Engineer: A glutamate juts from a helix of our target, beside a patch of methionine, phenylalanine and isoleucine. The protein is the CRISPR-associated endonuclease Cas2 from Weissella soli, and the binder is a nanobody.

The target sequence is: MSKFFNISSEERTHMADKTKSYVLIYDITETKIRTKVSKTLVGFGGIRIQKSSFEFQVRESKFMQIFIAIEEMINDDDSVIGYQIIEVNRYRQANLQFPEAMDSIMVI

The starting nanobody is: EVQLVESGGGLVQPGGSLRLSCAASGYTSRGNPMGWYRQAPGKGREFVAAIGRSGLTAYADSVKGRFTISRDNSKNTVYLQMNSLRAEDTAVYYCAAYDVSTGLPAYWGQGTQVTVSS

Computed backbone of the complex, before any changes:
Amino acid sequence: MSKFFNISSEERTHMADKTKSYVLIYDITETKIRTKVSKTLVGFGGIRIQKSSFEFQVRESKFMQIFIAIEEMINDDDSVIGYQIIEVNRYRQANLQFPEAMDSIMVI
Amino acid sequence: EVQLVESGGGLVQPGGSLRLSCAASGYTSRGNPMGWYRQAPGKGREFVAAIGRSGLTAYADSVKGRFTISRDNSKNTVYLQMNSLRAEDTAVYYCAAYDVSTGLPAYWGQGTQVTVSS
């Protein structure tokens, strides 16, 4: 289990806001709705991972607010799923880059 | 035109309880997301709780376990049950309704004062 006890005082202050990592994945059929949802997620500070997935580093209350907003924008046939990531280890194919703000990446 | 009317505020002792109500009119019958925000003197407006159409709820960390948001769609009314009140809960509480096209609060009530006095 990853621990924050070895983090510097400055890093702890920066991270003291109870920020957690989340992945939001959606399956939205209508292009107009899908585009509006993706723009909304960017506006909430989401980092796009794939065409239909975003990563967030936010407080749990904020993630739940984001989830509620997206839930109301989609049709009954659409889906949105959220996961909290407890320990962030990112793996990607060698030709992709994650934003530098993400902690760890393992090239496969 | 969307109108939101809050009620149920007042003066209460620490550890006490209040229930706020927010009656909405001018909405469609779909049960749009609604929430509660609060503003203490000299501070910005802060999120308290929200409830989505499906009943999914979100709470600020400072109120989890003490406050409960609920809704009665037949009355277009959202409630905030506030238990174990503390002095730091003192604020004007605003009901908000979300714009489904943006996912952001777009309609606000006039506010109801909650004062927790020791």

How do they meet?

Analyst: Every structure and verdict here is a computed prediction, untested by experiment. Numbering runs sequentially along each chain, with no antibody scheme. That glutamate is the target's Glu72, contacted by the binder's Pro33, Arg53 and Val100. The patch is the target's Met64, Phe67 and Ile68, covered by CDR2. Each step edits the parent sequence, meaning the best design so far.

Engineer: What comes of glutamate in place of Leu56, with leucine in place of Thr102?

Analyst: The result is a poorer predicted binder, with no reliable pose. In the parent, Leu56 of CDR2 lies against all three patch residues, while Thr102 of CDR3 only grazes the target's Thr40. A charge on that greasy patch is plausibly costly, but either edit could be responsible.

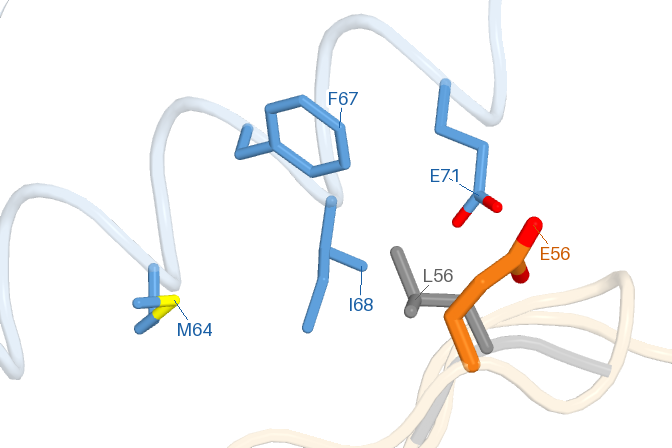
Glutamate in place of Leu56, with the old side chain gray, the new one orange, and the target's Met64, Phe67, Ile68 and Glu71 blue. Only one of the repeated predictions is pictured each time, with dashes for its possible hydrogen bonds; the discussion ignores those that don't recur across predictions.

Engineer: And alanine in place of Ser101?

Analyst: It is level by the score, so the parent stays. Either side chain at this CDR3 position just brushes the target's Lys36 and Met73, suggesting that the hydroxyl adds little in this design.

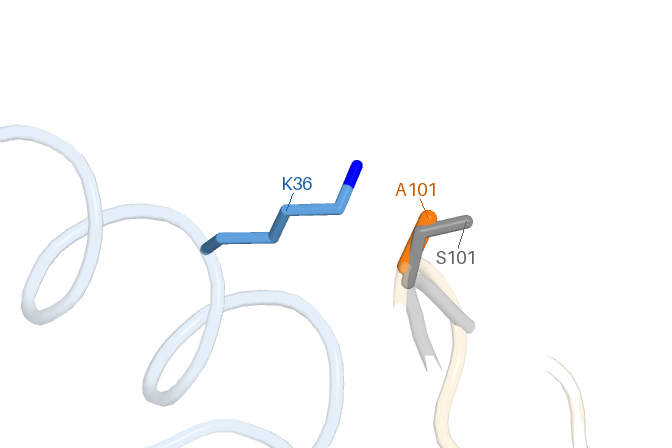
Alanine in place of Ser101, with the target's Lys36.

Engineer: How about asparagine in place of Ser54 and methionine in place of Thr57?

Analyst: Predicted binding is about the same, and neither CDR2 edit is kept. Asparagine hydrogen bonds to the target's Glu71, as serine does. Threonine skims the target's Met64 and Ile68, and methionine, despite its length, skims only Met64.

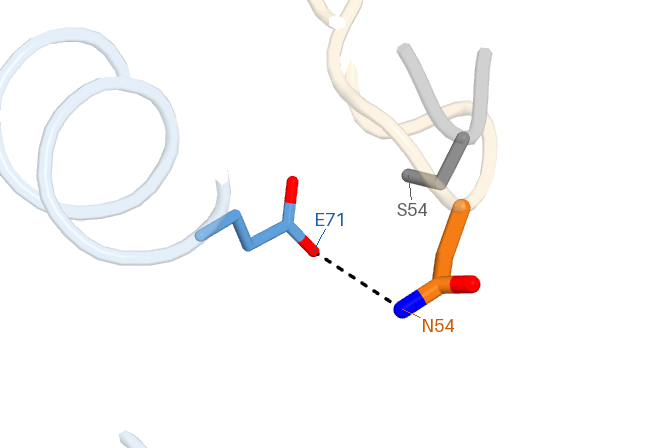
Asparagine in place of Ser54, with the target's Glu71.

Engineer: What about proline in place of Leu56 and serine in place of Thr57?

Analyst: That pair is inferior by the score. The variant cannot be placed with confidence, so its contacts are unknown. Proline may sacrifice leucine's cover of the patch or distort CDR2, though the loss of threonine's light contact is not tested separately.

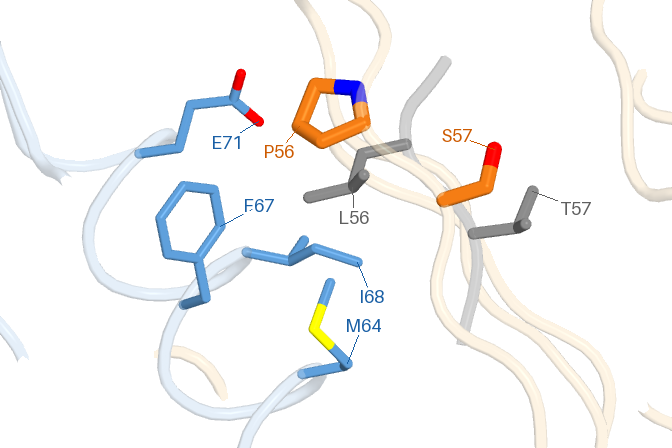
Proline in place of Leu56 and serine in place of Thr57, with the target's Met64, Phe67, Ile68 and Glu71.

Engineer: And threonine in place of Ala58?

Analyst: This is a poorer predicted binder. Alanine's methyl group in CDR2 rests on the target's Met64, and with threonine no dependable pose emerges. I infer that the space is too tight for a branched, partly polar side chain.

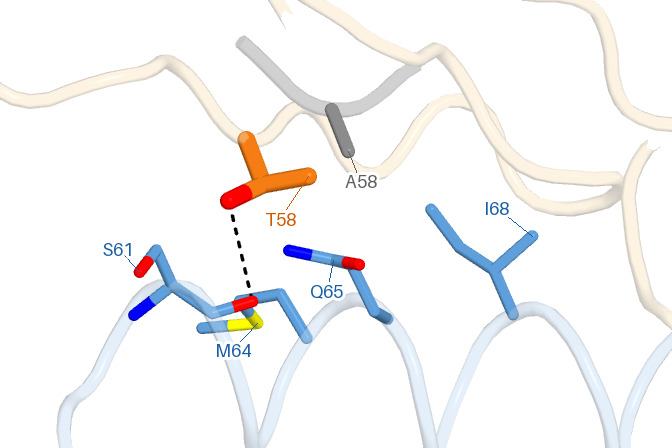
Threonine in place of Ala58, with the target's Ser61, Met64, Gln65 and Ile68.

Engineer: What does serine in place of Arg53 do?

Analyst: It gives a comparable predicted binder, so arginine stays. This CDR2 arginine leans on the target's Glu72 and forms a salt bridge with it. Serine makes hydrogen bonds to the same glutamate through its backbone and side chain, which may compensate.

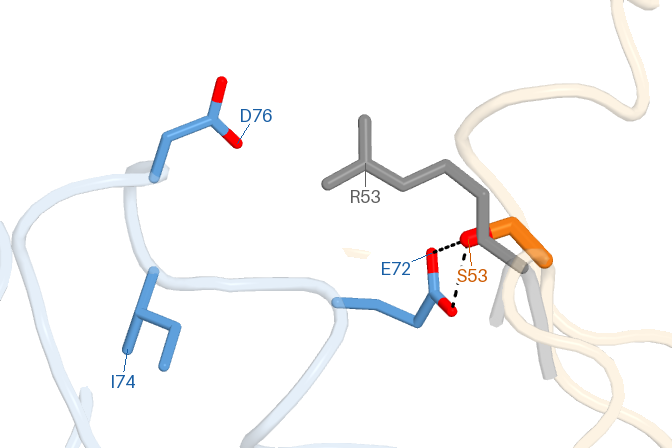
Serine in place of Arg53, with the target's Glu72, Ile74 and Asp76.

Engineer: And lysine in place of Pro33?

Analyst: By the score, it is inferior. Proline in CDR1 nestles against the target's Ile68 and Glu72, whereas the lysine variant has no trustworthy pose. A positive charge might suit the glutamate, but lysine is probably too long for this spot.

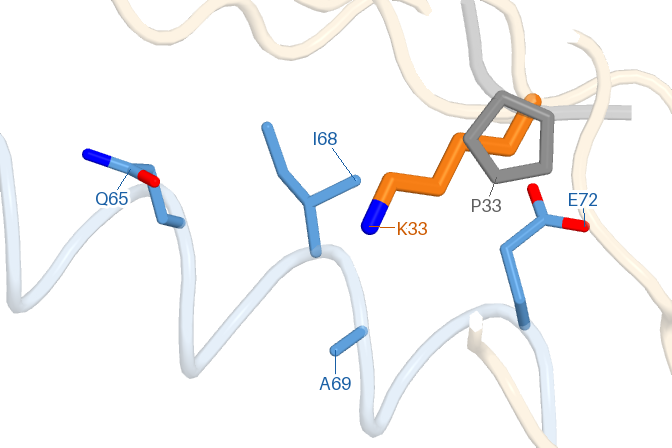
Lysine in place of Pro33, with the target's Gln65, Ile68, Ala69 and Glu72.

Engineer: How about arginine in place of Asn32?

Analyst: That is a better predicted binder, and it becomes the parent sequence. Asparagine at this CDR1 position has no lasting contact with the target. Arginine reaches the target's Glu72, lies against it and forms a salt bridge. This charge pairing apparently outweighs a loss elsewhere, as the binder's Leu56 no longer rests on the target's Ile68.

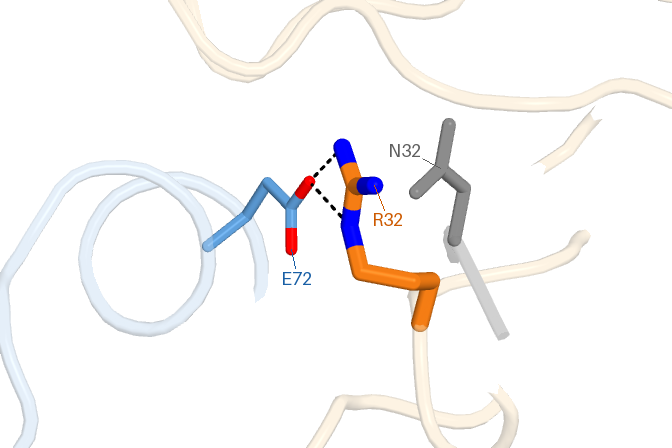
Arginine in place of Asn32, with the target's Glu72.

Engineer: What follows from tyrosine in place of Pro33 and arginine in place of Asp99?

Analyst: It is a far poorer predicted binder, without a credible pose. Tyrosine may crowd the place where proline meets the target's Ile68 and Glu72. But the step also reverses the charge of Asp99 in CDR3, which grazes that glutamate, so the blame cannot be assigned.

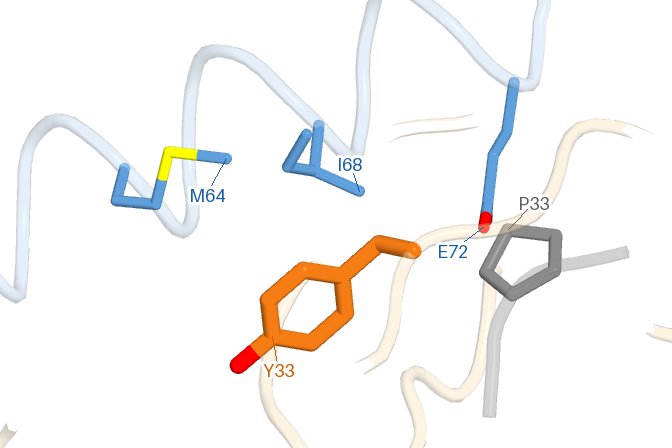
Tyrosine in place of Pro33, with the target's Met64, Ile68 and Glu72.

Engineer: And valine in place of Asp99, alone?

Analyst: The variant is far inferior by the score and cannot be placed reliably. Aspartate's faint contact with the target's Glu72 does not explain so large a drop. It may support the shape of CDR3, but that is conjecture.

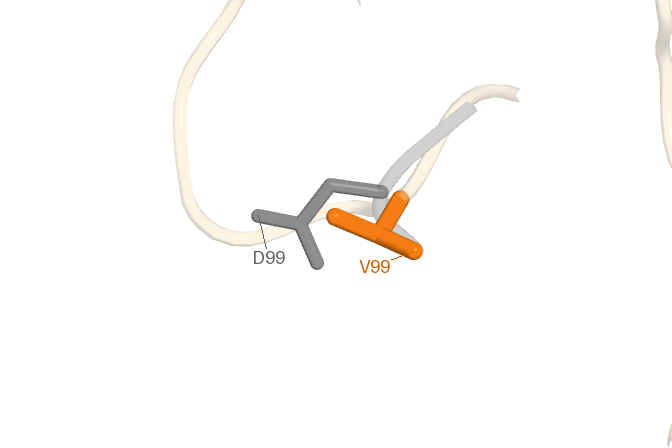
Valine in place of Asp99, laid onto the parent's pose, with no target residue near enough to draw.

Engineer: What about alanine in place of Tyr59?

Analyst: The two designs are about equal by the score, and tyrosine stays. Both residues sit in CDR2 at the fringe of the target's Ser61, so the ring seems to contribute little there.

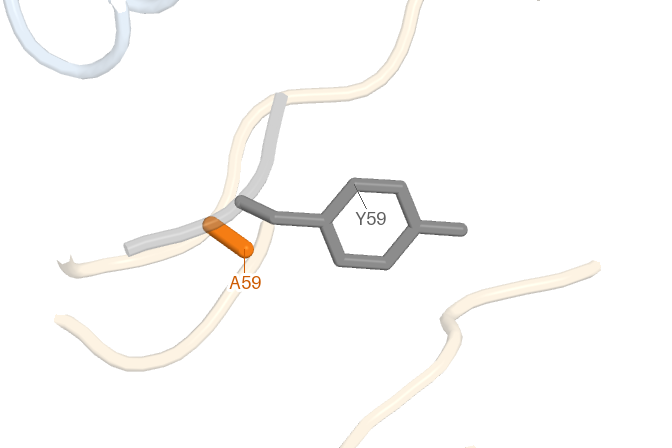
Alanine in place of Tyr59, with no target residue near enough to draw.

Engineer: And lysine in place of Gly103?

Analyst: It makes a poorer predicted binder, with an uncertain pose. Glycine in CDR3 lightly touches the target's Ala69 and Met73. There may be no room for a long side chain, or the loop may need glycine's backbone freedom.

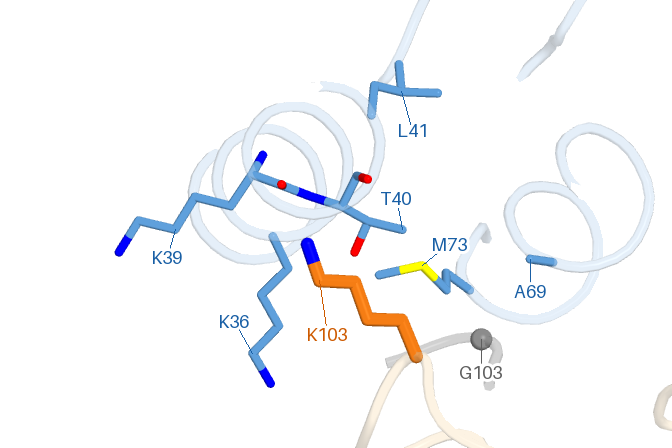
Lysine in place of Gly103, laid onto the parent's pose, with target residues including Lys36, Thr40, Ala69 and Met73.

Engineer: How does arginine in place of Tyr59 fare?

Analyst: Predicted binding is essentially unchanged, and the edit is dropped. Like tyrosine and alanine, arginine only brushes the target's Ser61. The binder's Arg53 regains a salt bridge to the target's Glu72, absent in the current parent, with no evident benefit.

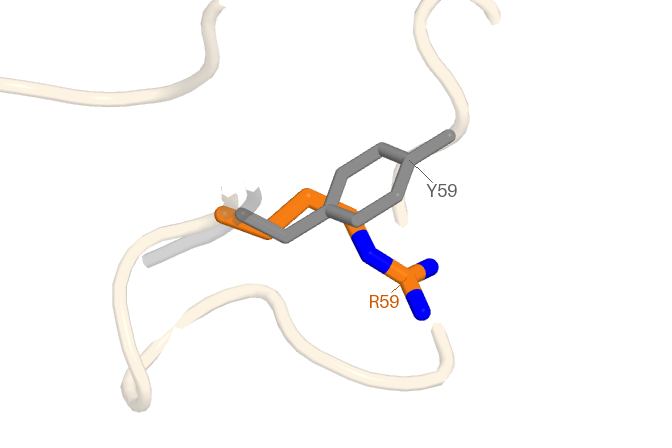
Arginine in place of Tyr59, with no target residue within drawing range.

Engineer: What about isoleucine in place of Gly31 and serine in place of Leu56?

Analyst: Together they are far inferior by the score, and no convincing pose results. Gly31 in CDR1 has no stable target contact, while Leu56 covers the target's Met64 and Phe67. Small, polar serine would probably cover them badly, though replacing glycine could also disturb CDR1.

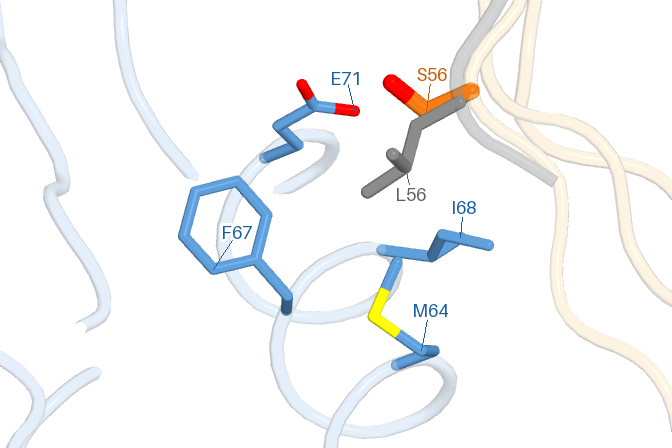
Serine in place of Leu56, laid onto the parent's pose, with the target's Met64, Phe67, Ile68 and Glu71.

Engineer: And tyrosine in place of Arg53, with asparagine in place of Ser54?

Analyst: That is a much poorer predicted binder, lacking a reliable pose. In this parent, Arg53 hydrogen bonds to the backbone of the target's Glu71 and Ile74 and forms a salt bridge with its Asp76. Ser54 also bonds to that Glu71. Asparagine is tolerated in the earlier design, so tyrosine is the likelier culprit, though this step does not isolate it.

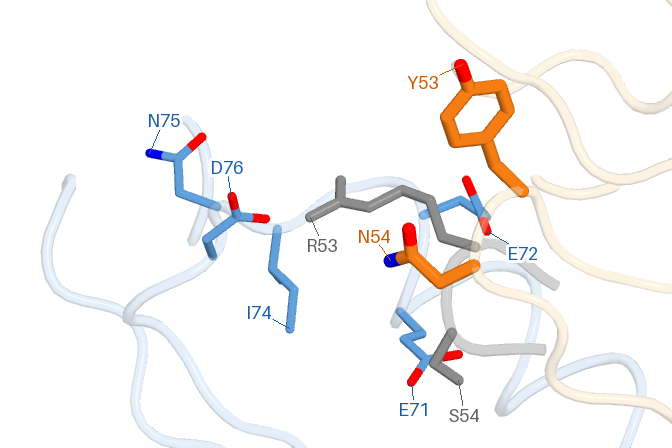
Tyrosine in place of Arg53 and asparagine in place of Ser54, with the target's Glu71, Glu72, Ile74, Asn75 and Asp76.

Engineer: What does leucine in place of Arg53 do?

Analyst: By the score it is far inferior, and its pose is unresolved. Leucine can supply neither arginine's side-chain hydrogen bonds nor its charge. Since serine is tolerated in the earlier parent, where it makes hydrogen bonds of its own, I infer that this position needs polar bonds to the target's acidic stretch.

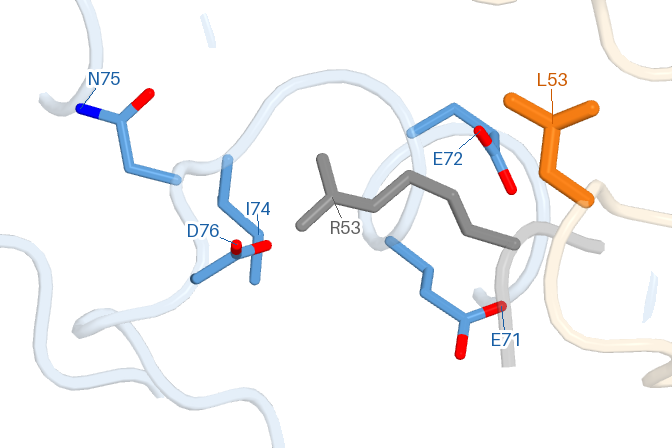
Leucine in place of Arg53, with the target's Glu71, Glu72, Ile74, Asn75 and Asp76.

Engineer: And valine in place of Leu56?

Analyst: This is a far better predicted binder and the new parent sequence, with Arg32 retained. Valine covers the target's Met64 and Phe67, as leucine does. The gains lie nearby: the binder's Arg53 settles against the target's Glu71, and the backbone of its Tyr59 hydrogen bonds to the target's Ser61. A shorter side chain that is still hydrophobic may let CDR2 sit closer to the helix.

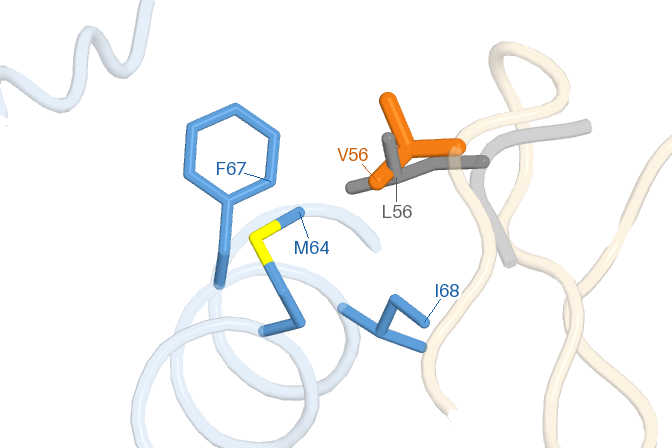
Valine in place of Leu56, with the target's Met64, Phe67 and Ile68.

Engineer: How about serine in place of Pro33 and serine in place of Val100?

Analyst: The pair is superior by the score, and both edits are kept. Proline rests on the target's Ile68 and Glu72. Ser33 gives up Ile68 but stays against Glu72, hydrogen bonding to it through both backbone and side chain, whereas proline has no donor to offer. In CDR3, Val100 presses on that glutamate, while Ser100 merely skims it and the target's Met73.

Elsewhere, the binder's Tyr98 now meets Glu72 and its Ser101 hydrogen bonds to the target's Lys36, while its Val56 slips off the target's Met64. Ser33's new bonds could explain the gain, but the two edits cannot be separated.

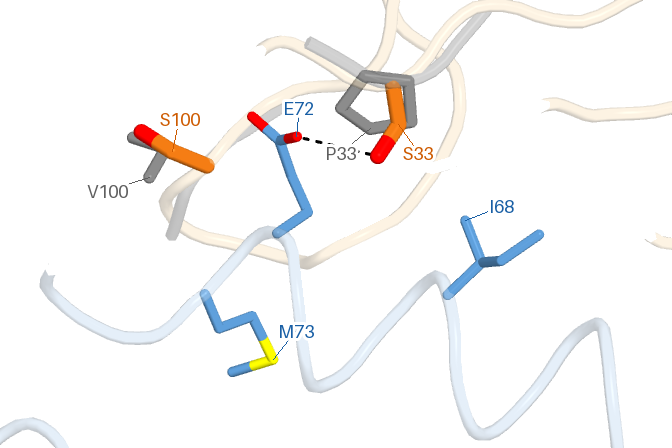
Serine in place of both Pro33 and Val100, with the target's Ile68, Glu72 and Met73.

Engineer: Which design is best overall?

Analyst: That one, carrying Arg32, Ser33, Val56 and Ser100. It is a far better predicted binder than the start, and its modelled interface is confident.

Its sequence is: EVQLVESGGGLVQPGGSLRLSCAASGYTSRGRSMGWYRQAPGKGREFVAAIGRSGVTAYADSVKGRFTISRDNSKNTVYLQMNSLRAEDTAVYYCAAYDSSTGLPAYWGQGTQVTVSS

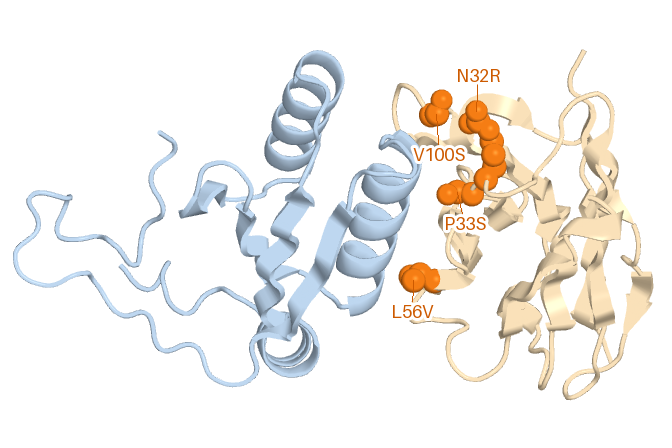
The whole final complex, with the target pale blue, the binder pale orange, and side chains that differ from the start as orange spheres.

Engineer: So what does this target want from a binder?

Analyst: The predictions favor positive charges and hydrogen bond donors around the target's acidic stretch. Its Glu72 takes a salt bridge from the binder's Arg32, hydrogen bonds from Ser33 and packing from Tyr98. Its Asp76 pairs with the binder's Arg53, and its Glu71 takes a small donor such as serine at binder position 54.

On the hydrophobic patch they favor compact, nonpolar side chains: Val56 against the target's Phe67, and Ala58 against its Met64 and Gln65. Around these, the binder's Ser101 bonds to the target's Lys36, and framework residues Phe47, Asp61 and Lys64, all unedited, meet the target's Gln65, Arg59 and Glu60 respectively. Binder position 59 bonds through its backbone and appears tolerant of different side chains.

In the binder, the predictions argue against leucine at 53, threonine at 58, lysine at 33 or 103, and replacing Asp99, slight though its contact is. Paired edits also cast doubt on tyrosine at 33 or 53, and on glutamate, serine or proline at 56.